User: What kind of surface does this nanobody cover? Its target is a Kazachstania protein similar to Saccharomyces cerevisiae Ahc2 (YCR082W), a component of the ADA histone acetyltransferase complex.

The target sequence, possibly a single domain: MSKEHDYVQEFQGKDLEENEDLRALLQQKKYLERKLVEKQEFETKLQQLYDQIDRTKNYQELVDGLTNCRALLSEIFTREGQAKRNPLQAGQIELDWSKYGLDLAAYVAEHEQLLKSYEQGMLD

The starting nanobody: QVQLVESGGGLVQAGGSLRLSCAASGSTSNIRLMGWYRQAPGKQRELVATITISGYTAYADSVKGRFTISRDNAKNTVYLQMNSLKPEDTAVYYCRHLVRRGPSFVYYWGQGTQVTVSS

Model: The modelled site is mostly helical, with a short loop, and mixes charged, aromatic and aliphatic side chains. All structures and binding outcomes here are computed, not measured. Residues are numbered sequentially along each chain, not by an antibody scheme.

User: Does L33Y/L98D hurt the nanobody's binding?

Model: Yes, it is predicted to hurt. One leucine, in CDR1, becomes a larger aromatic, and another, in CDR3, becomes an acid. Neither the start nor the mutant has a reliable placement on the target, so contacts cannot explain the drop. The start remains the running best.

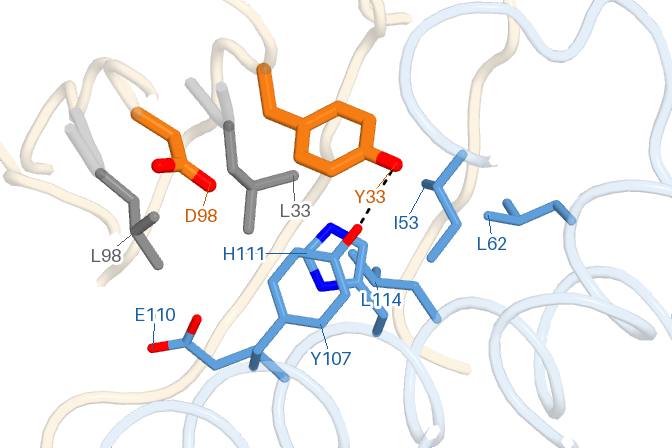
L33Y/L98D, with old side chains in gray, new ones in orange and target residues, including Y107, E110 and L114, in blue. Dashes in these pictures mark polar contacts in a single prediction; the text goes by what most predictions agree on, which may be fewer bonds.

User: Real talk, is P103R bad news for binding?

Model: Yes, predicted binding suffers. A rigid proline in CDR3 gives way to a flexible, positive arginine, which could change the loop's shape. With both poses uncertain, that is only a guess. The edit is dropped.

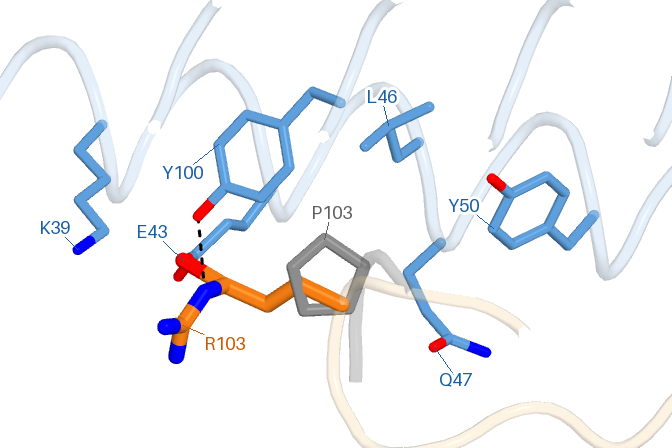
P103R, with target residues including E43, L46, Q47 and Y50.

User: How would you characterise the impact of L33E on the bound state?

Model: The modelled bound state is destabilised relative to the start. Glutamate puts a negative charge at a hydrophobic CDR1 position, but there is again no trustworthy pose to show what it meets. The binder keeps L33.

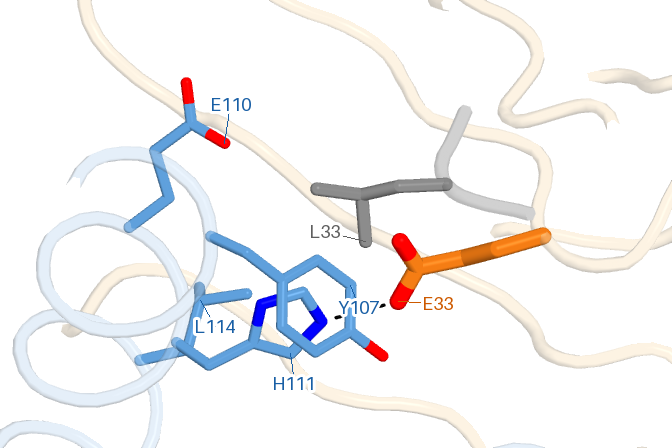
L33E, with target Y107, E110, H111 and L114.

User: What's the binding verdict on T50R?

Model: Unfavorable: weaker predicted binding. A small CDR2 threonine becomes long and charged. The docking is unresolved before and after, so the cause is unclear, and the start stays the running best.

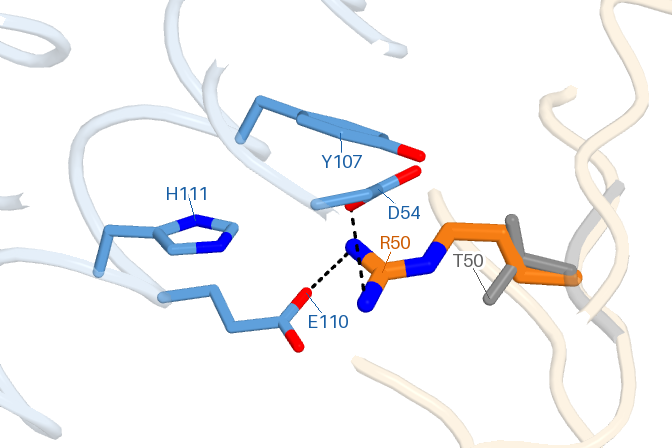
T50R, with the old binder laid onto the new pose beside target D54, Y107, E110 and H111.

User: Does A58I/R100Y hurt binding?

Model: Yes, the pair is expected to hurt. It adds branched bulk in CDR2 and trades a positive charge for a ring in CDR3. The placement remains doubtful and the two effects cannot be separated. Neither edit is kept.

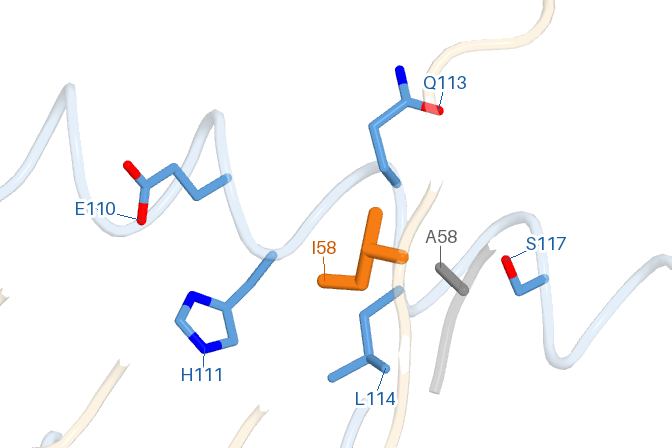
A58I, with target residues including Q113, L114 and S117.

User: Is R100H bad news for binding?

Model: Yes, computed binding falls. Histidine is shorter than arginine and mostly neutral, so reach or charge may matter at this CDR3 position, though neither design docks clearly enough to tell. The binder keeps R100.

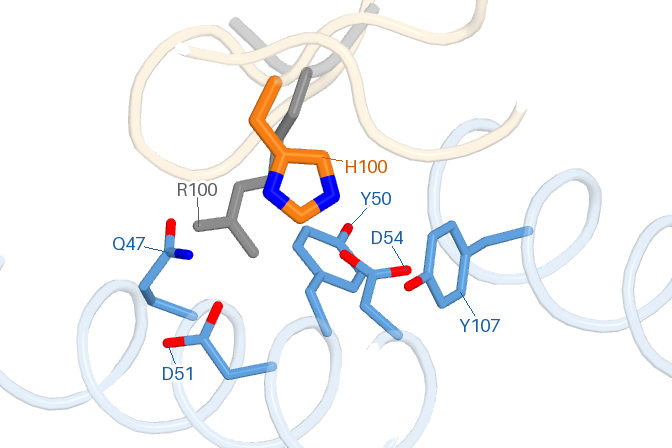
R100H, with target Q47, Y50, D51, D54 and Y107.

User: What impact does Y56L have on the bound state?

Model: The predicted bound state is greatly stabilised. With tyrosine at this CDR2 position the binder has no dependable pose. With leucine it has one, and L56 rests against target loop residues K57 and N58. A smaller, nonpolar side chain plausibly fits beside the loop where the phenol ring cannot. This mutant becomes the running best.

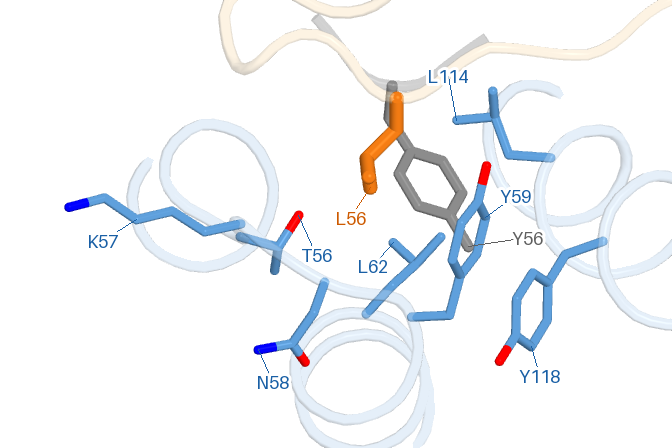
Y56L, with target residues including T56, K57, N58, Y59 and L114.

User: What's the verdict on R96S?

Model: Unfavorable: much weaker predicted binding than the running best. The binder's R96, in CDR3, forms a salt bridge with target E110. Serine has neither the charge nor the length to replace it, and the mutant loses its defined pose, which suggests that the bridge is an anchor. R96 stays.

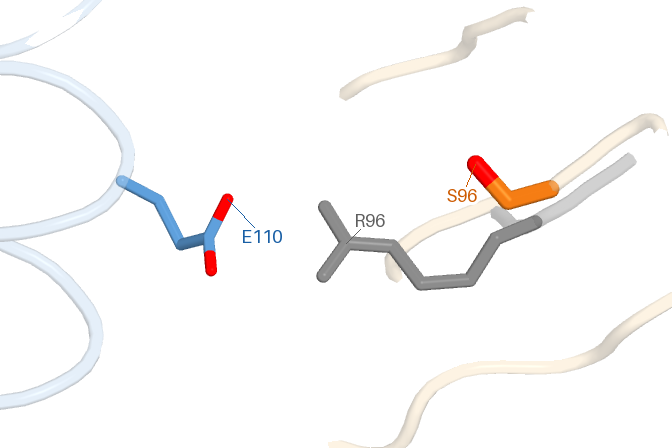
R96S, with target E110.

User: Does S54K hurt binding?

Model: No, it is predicted to help. In CDR2, serine hydrogen-bonds to the backbone of target T56, whereas lysine lies along target R55, T56 and K57. Two of those are positive themselves, so the gain probably comes from packing by lysine's long hydrocarbon stem rather than charge pairing. The running best is now S54K/Y56L.

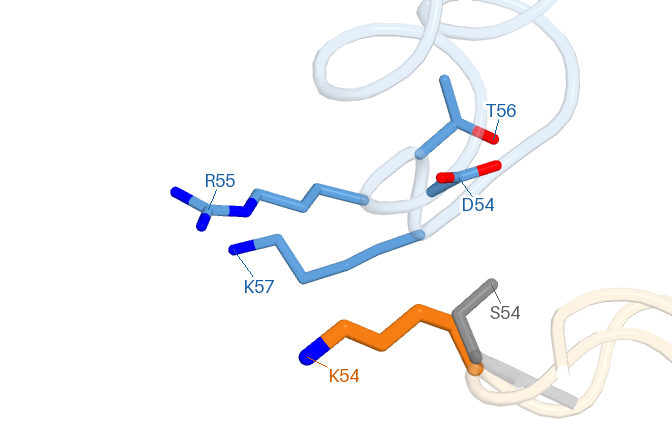
S54K, with target D54, R55, T56 and K57.

User: Real talk, is R96T/F105D bad news?

Model: Yes, predicted binding suffers badly. In the running best, R96 pairs with target E110, and F105, also in CDR3, sits against target Y50, D103, A106 and Y107. The mutant cannot be placed reliably. Threonine cannot make the salt bridge, and aspartate would bring a negative charge next to target D103. Either could be responsible, and both are discarded.

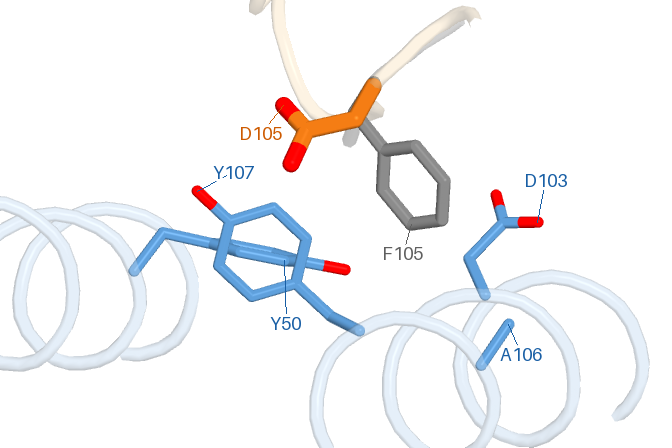
F105D, with the mutant laid onto the earlier design's pose beside target Y50, D103, A106 and Y107.

User: How would you characterise the impact of R96I?

Model: The modelled bound state is strongly destabilised. The salt bridge to target E110 goes, and no convincing pose remains. Hydrophobic isoleucine fails much as small, polar serine does, which points to a need for arginine's charge and reach. The running best is unchanged.

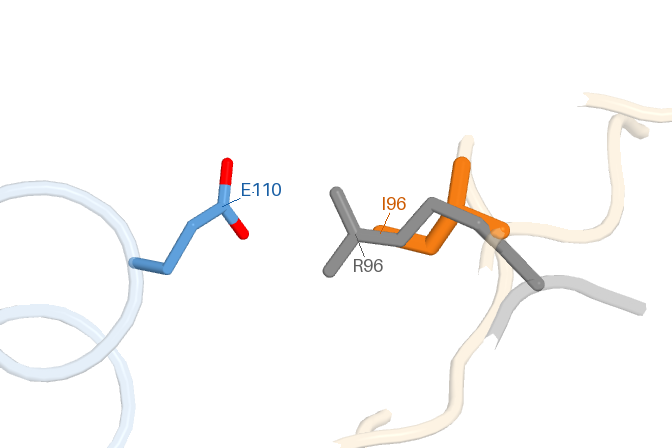
R96I, with target E110.

User: What's the binding verdict on T52F?

Model: Unfavorable: far weaker computed binding. The binder's T52, in CDR2, nestles against target L114. Phenylalanine might seem a natural partner for leucine, yet the mutant has no settled pose. The likely reason is that the ring is too large for the space. T52 is retained.

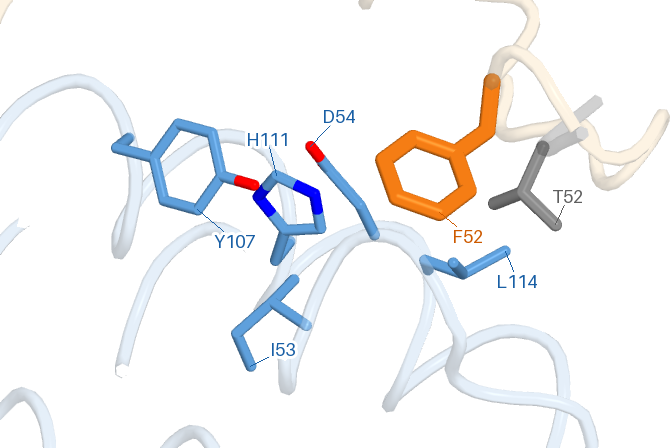
T52F, with target I53, D54, Y107, H111 and L114.

User: Does F105Y hurt binding?

Model: Yes, it is predicted to hurt a great deal. Phenylalanine touches target Y50, D103, A106 and Y107, while tyrosine packs against target Y107 and hydrogen-bonds to the backbone of target D103. Elsewhere, binder I53 gains contact with target D54, and binder R100 loses contact with target Y107. Accommodating the polar hydroxyl may shift CDR3 at a cost that the new bond does not repay. The edit is dropped.

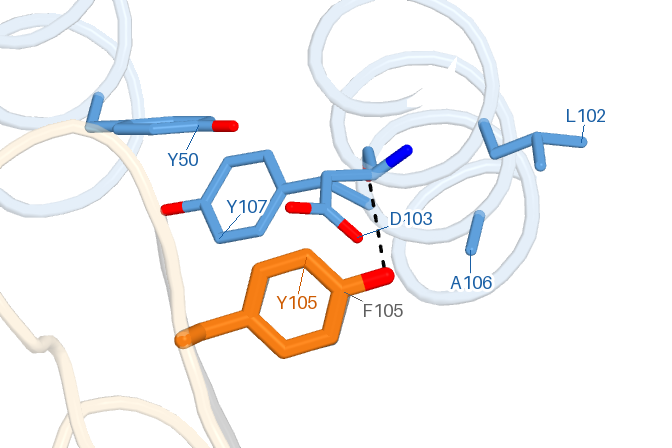
F105Y, with target Y50, L102, D103, A106 and Y107.

User: Is R32L bad news for binding?

Model: Yes, expected binding falls sharply. The binder's R32, in CDR1, both lies against target D54 and forms a salt bridge with it. Leucine offers hydrocarbon but no charge, and the placement becomes uncertain, so this looks like another electrostatic anchor. R32 stays.

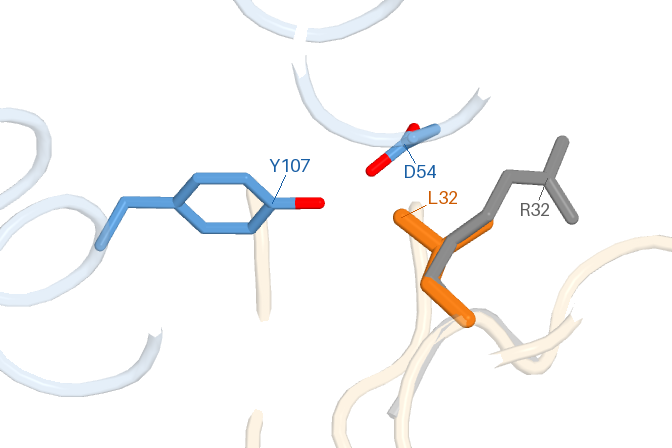
R32L, with the mutant laid onto the earlier design's pose beside target D54 and Y107.

User: How does L56I affect the bound state?

Model: The predicted bound state is severely destabilised. In the running best, L56 contacts target N58 and Y59. Isoleucine instead meets target T56, K57 and L114, and the backbone hydrogen bond from binder T57 to target Y59 disappears. The two side chains are the same size, but isoleucine branches closer to the backbone, which may push CDR2 out of alignment. L56 is kept.

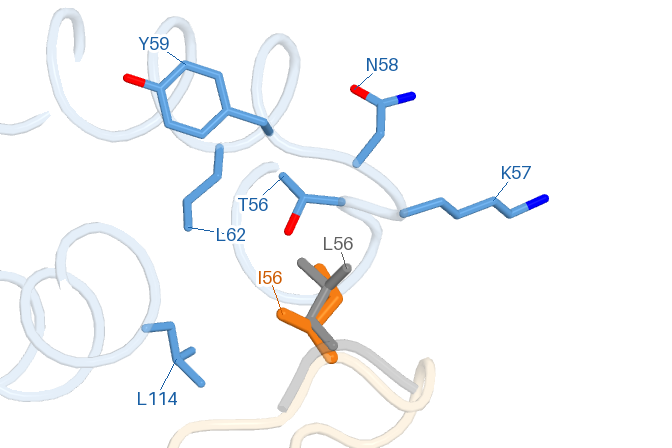
L56I, with target T56, K57, N58, Y59, L62 and L114.

User: What's the verdict on the binder edit Y59H?

Model: Indifferent: no real change in predicted binding. The binder's Y59, in CDR2, makes a backbone hydrogen bond to target S117, whereas histidine only grazes that residue. The contact seems to contribute little. The running best remains S54K/Y56L.

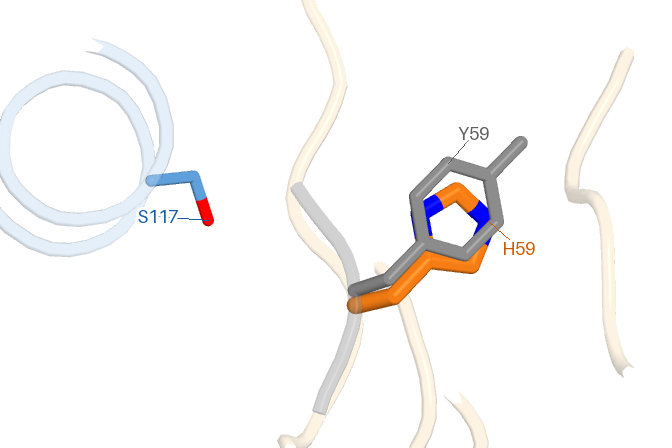
Y59H, with target S117.

User: Does T57I/F105I hurt binding?

Model: No, the pair is predicted to help. Binder I57 keeps the backbone hydrogen bond to target Y59. Binder I105 still packs against target D103 and Y107, but gives up phenylalanine's contacts with target Y50 and A106. Nearby, binder P103 trades target L46 for Q47, and binder S104 loses its hydrogen bond to target D103.

A compact nonpolar residue at 105 may let CDR3 settle differently, but the contacts do not clearly explain the gain, and neither edit can be credited alone. Both join the running best.

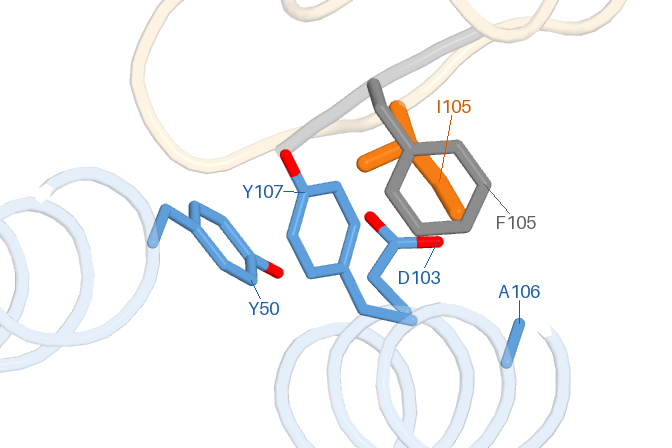
F105I, with target Y50, D103, A106 and Y107.

User: Which design is best overall?

Model: S54K/Y56L/T57I/F105I. It is predicted to bind far better than the start, and its interface is modelled with confidence.

Its sequence: QVQLVESGGGLVQAGGSLRLSCAASGSTSNIRLMGWYRQAPGKQRELVATITIKGLIAYADSVKGRFTISRDNAKNTVYLQMNSLKPEDTAVYYCRHLVRRGPSIVYYWGQGTQVTVSS

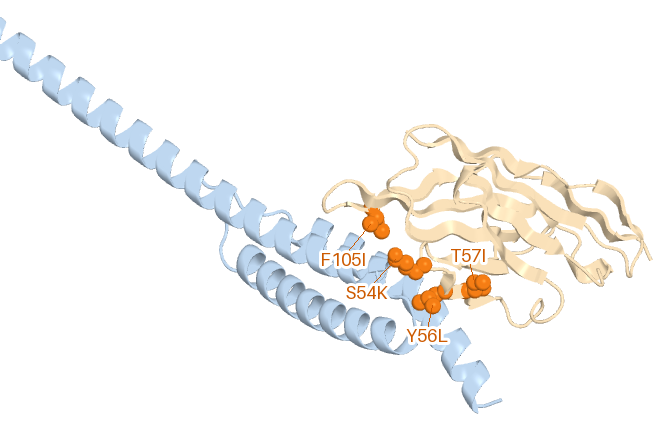
The whole final complex, with the target in pale blue, the binder in pale orange and the side chains that differ from the start as orange spheres.

User: So what does this target want from a binder?

Model: The predictions favor long, positive side chains facing the acids on its helices. Binder R96 pairs with target E110 and binder R32 with target D54, and every neutral replacement tried at either position costs the pose. Binder R100 bridges to target D51 and D54 in the final model, which may be why histidine does worse there.

Along the target's loop, they favor a close fit from CDR2. Leucine at binder position 56, rather than tyrosine or isoleucine, reaches target T56 through Y59 as well as L114 in the final model. Lysine at 54 adds packing, position 57 supplies a backbone hydrogen bond to target Y59, and small T52 sits against target L114. Binder position 59 tolerates histidine.

Around target Y107, they favor nonpolar packing, from binder L98 and from phenylalanine or isoleucine at 105, the latter seen only together with T57I. Binder L33 rests against target E110, where a glutamate would probably be repelled.

The changes to avoid, on these predictions, are removing the arginine anchors, putting aromatic bulk at binder positions 52 or 56, and placing an acid at 33 or a polar group at 105. Even a conservative swap needs checking, since one added hydroxyl or one moved methyl group can sharply weaken predicted binding.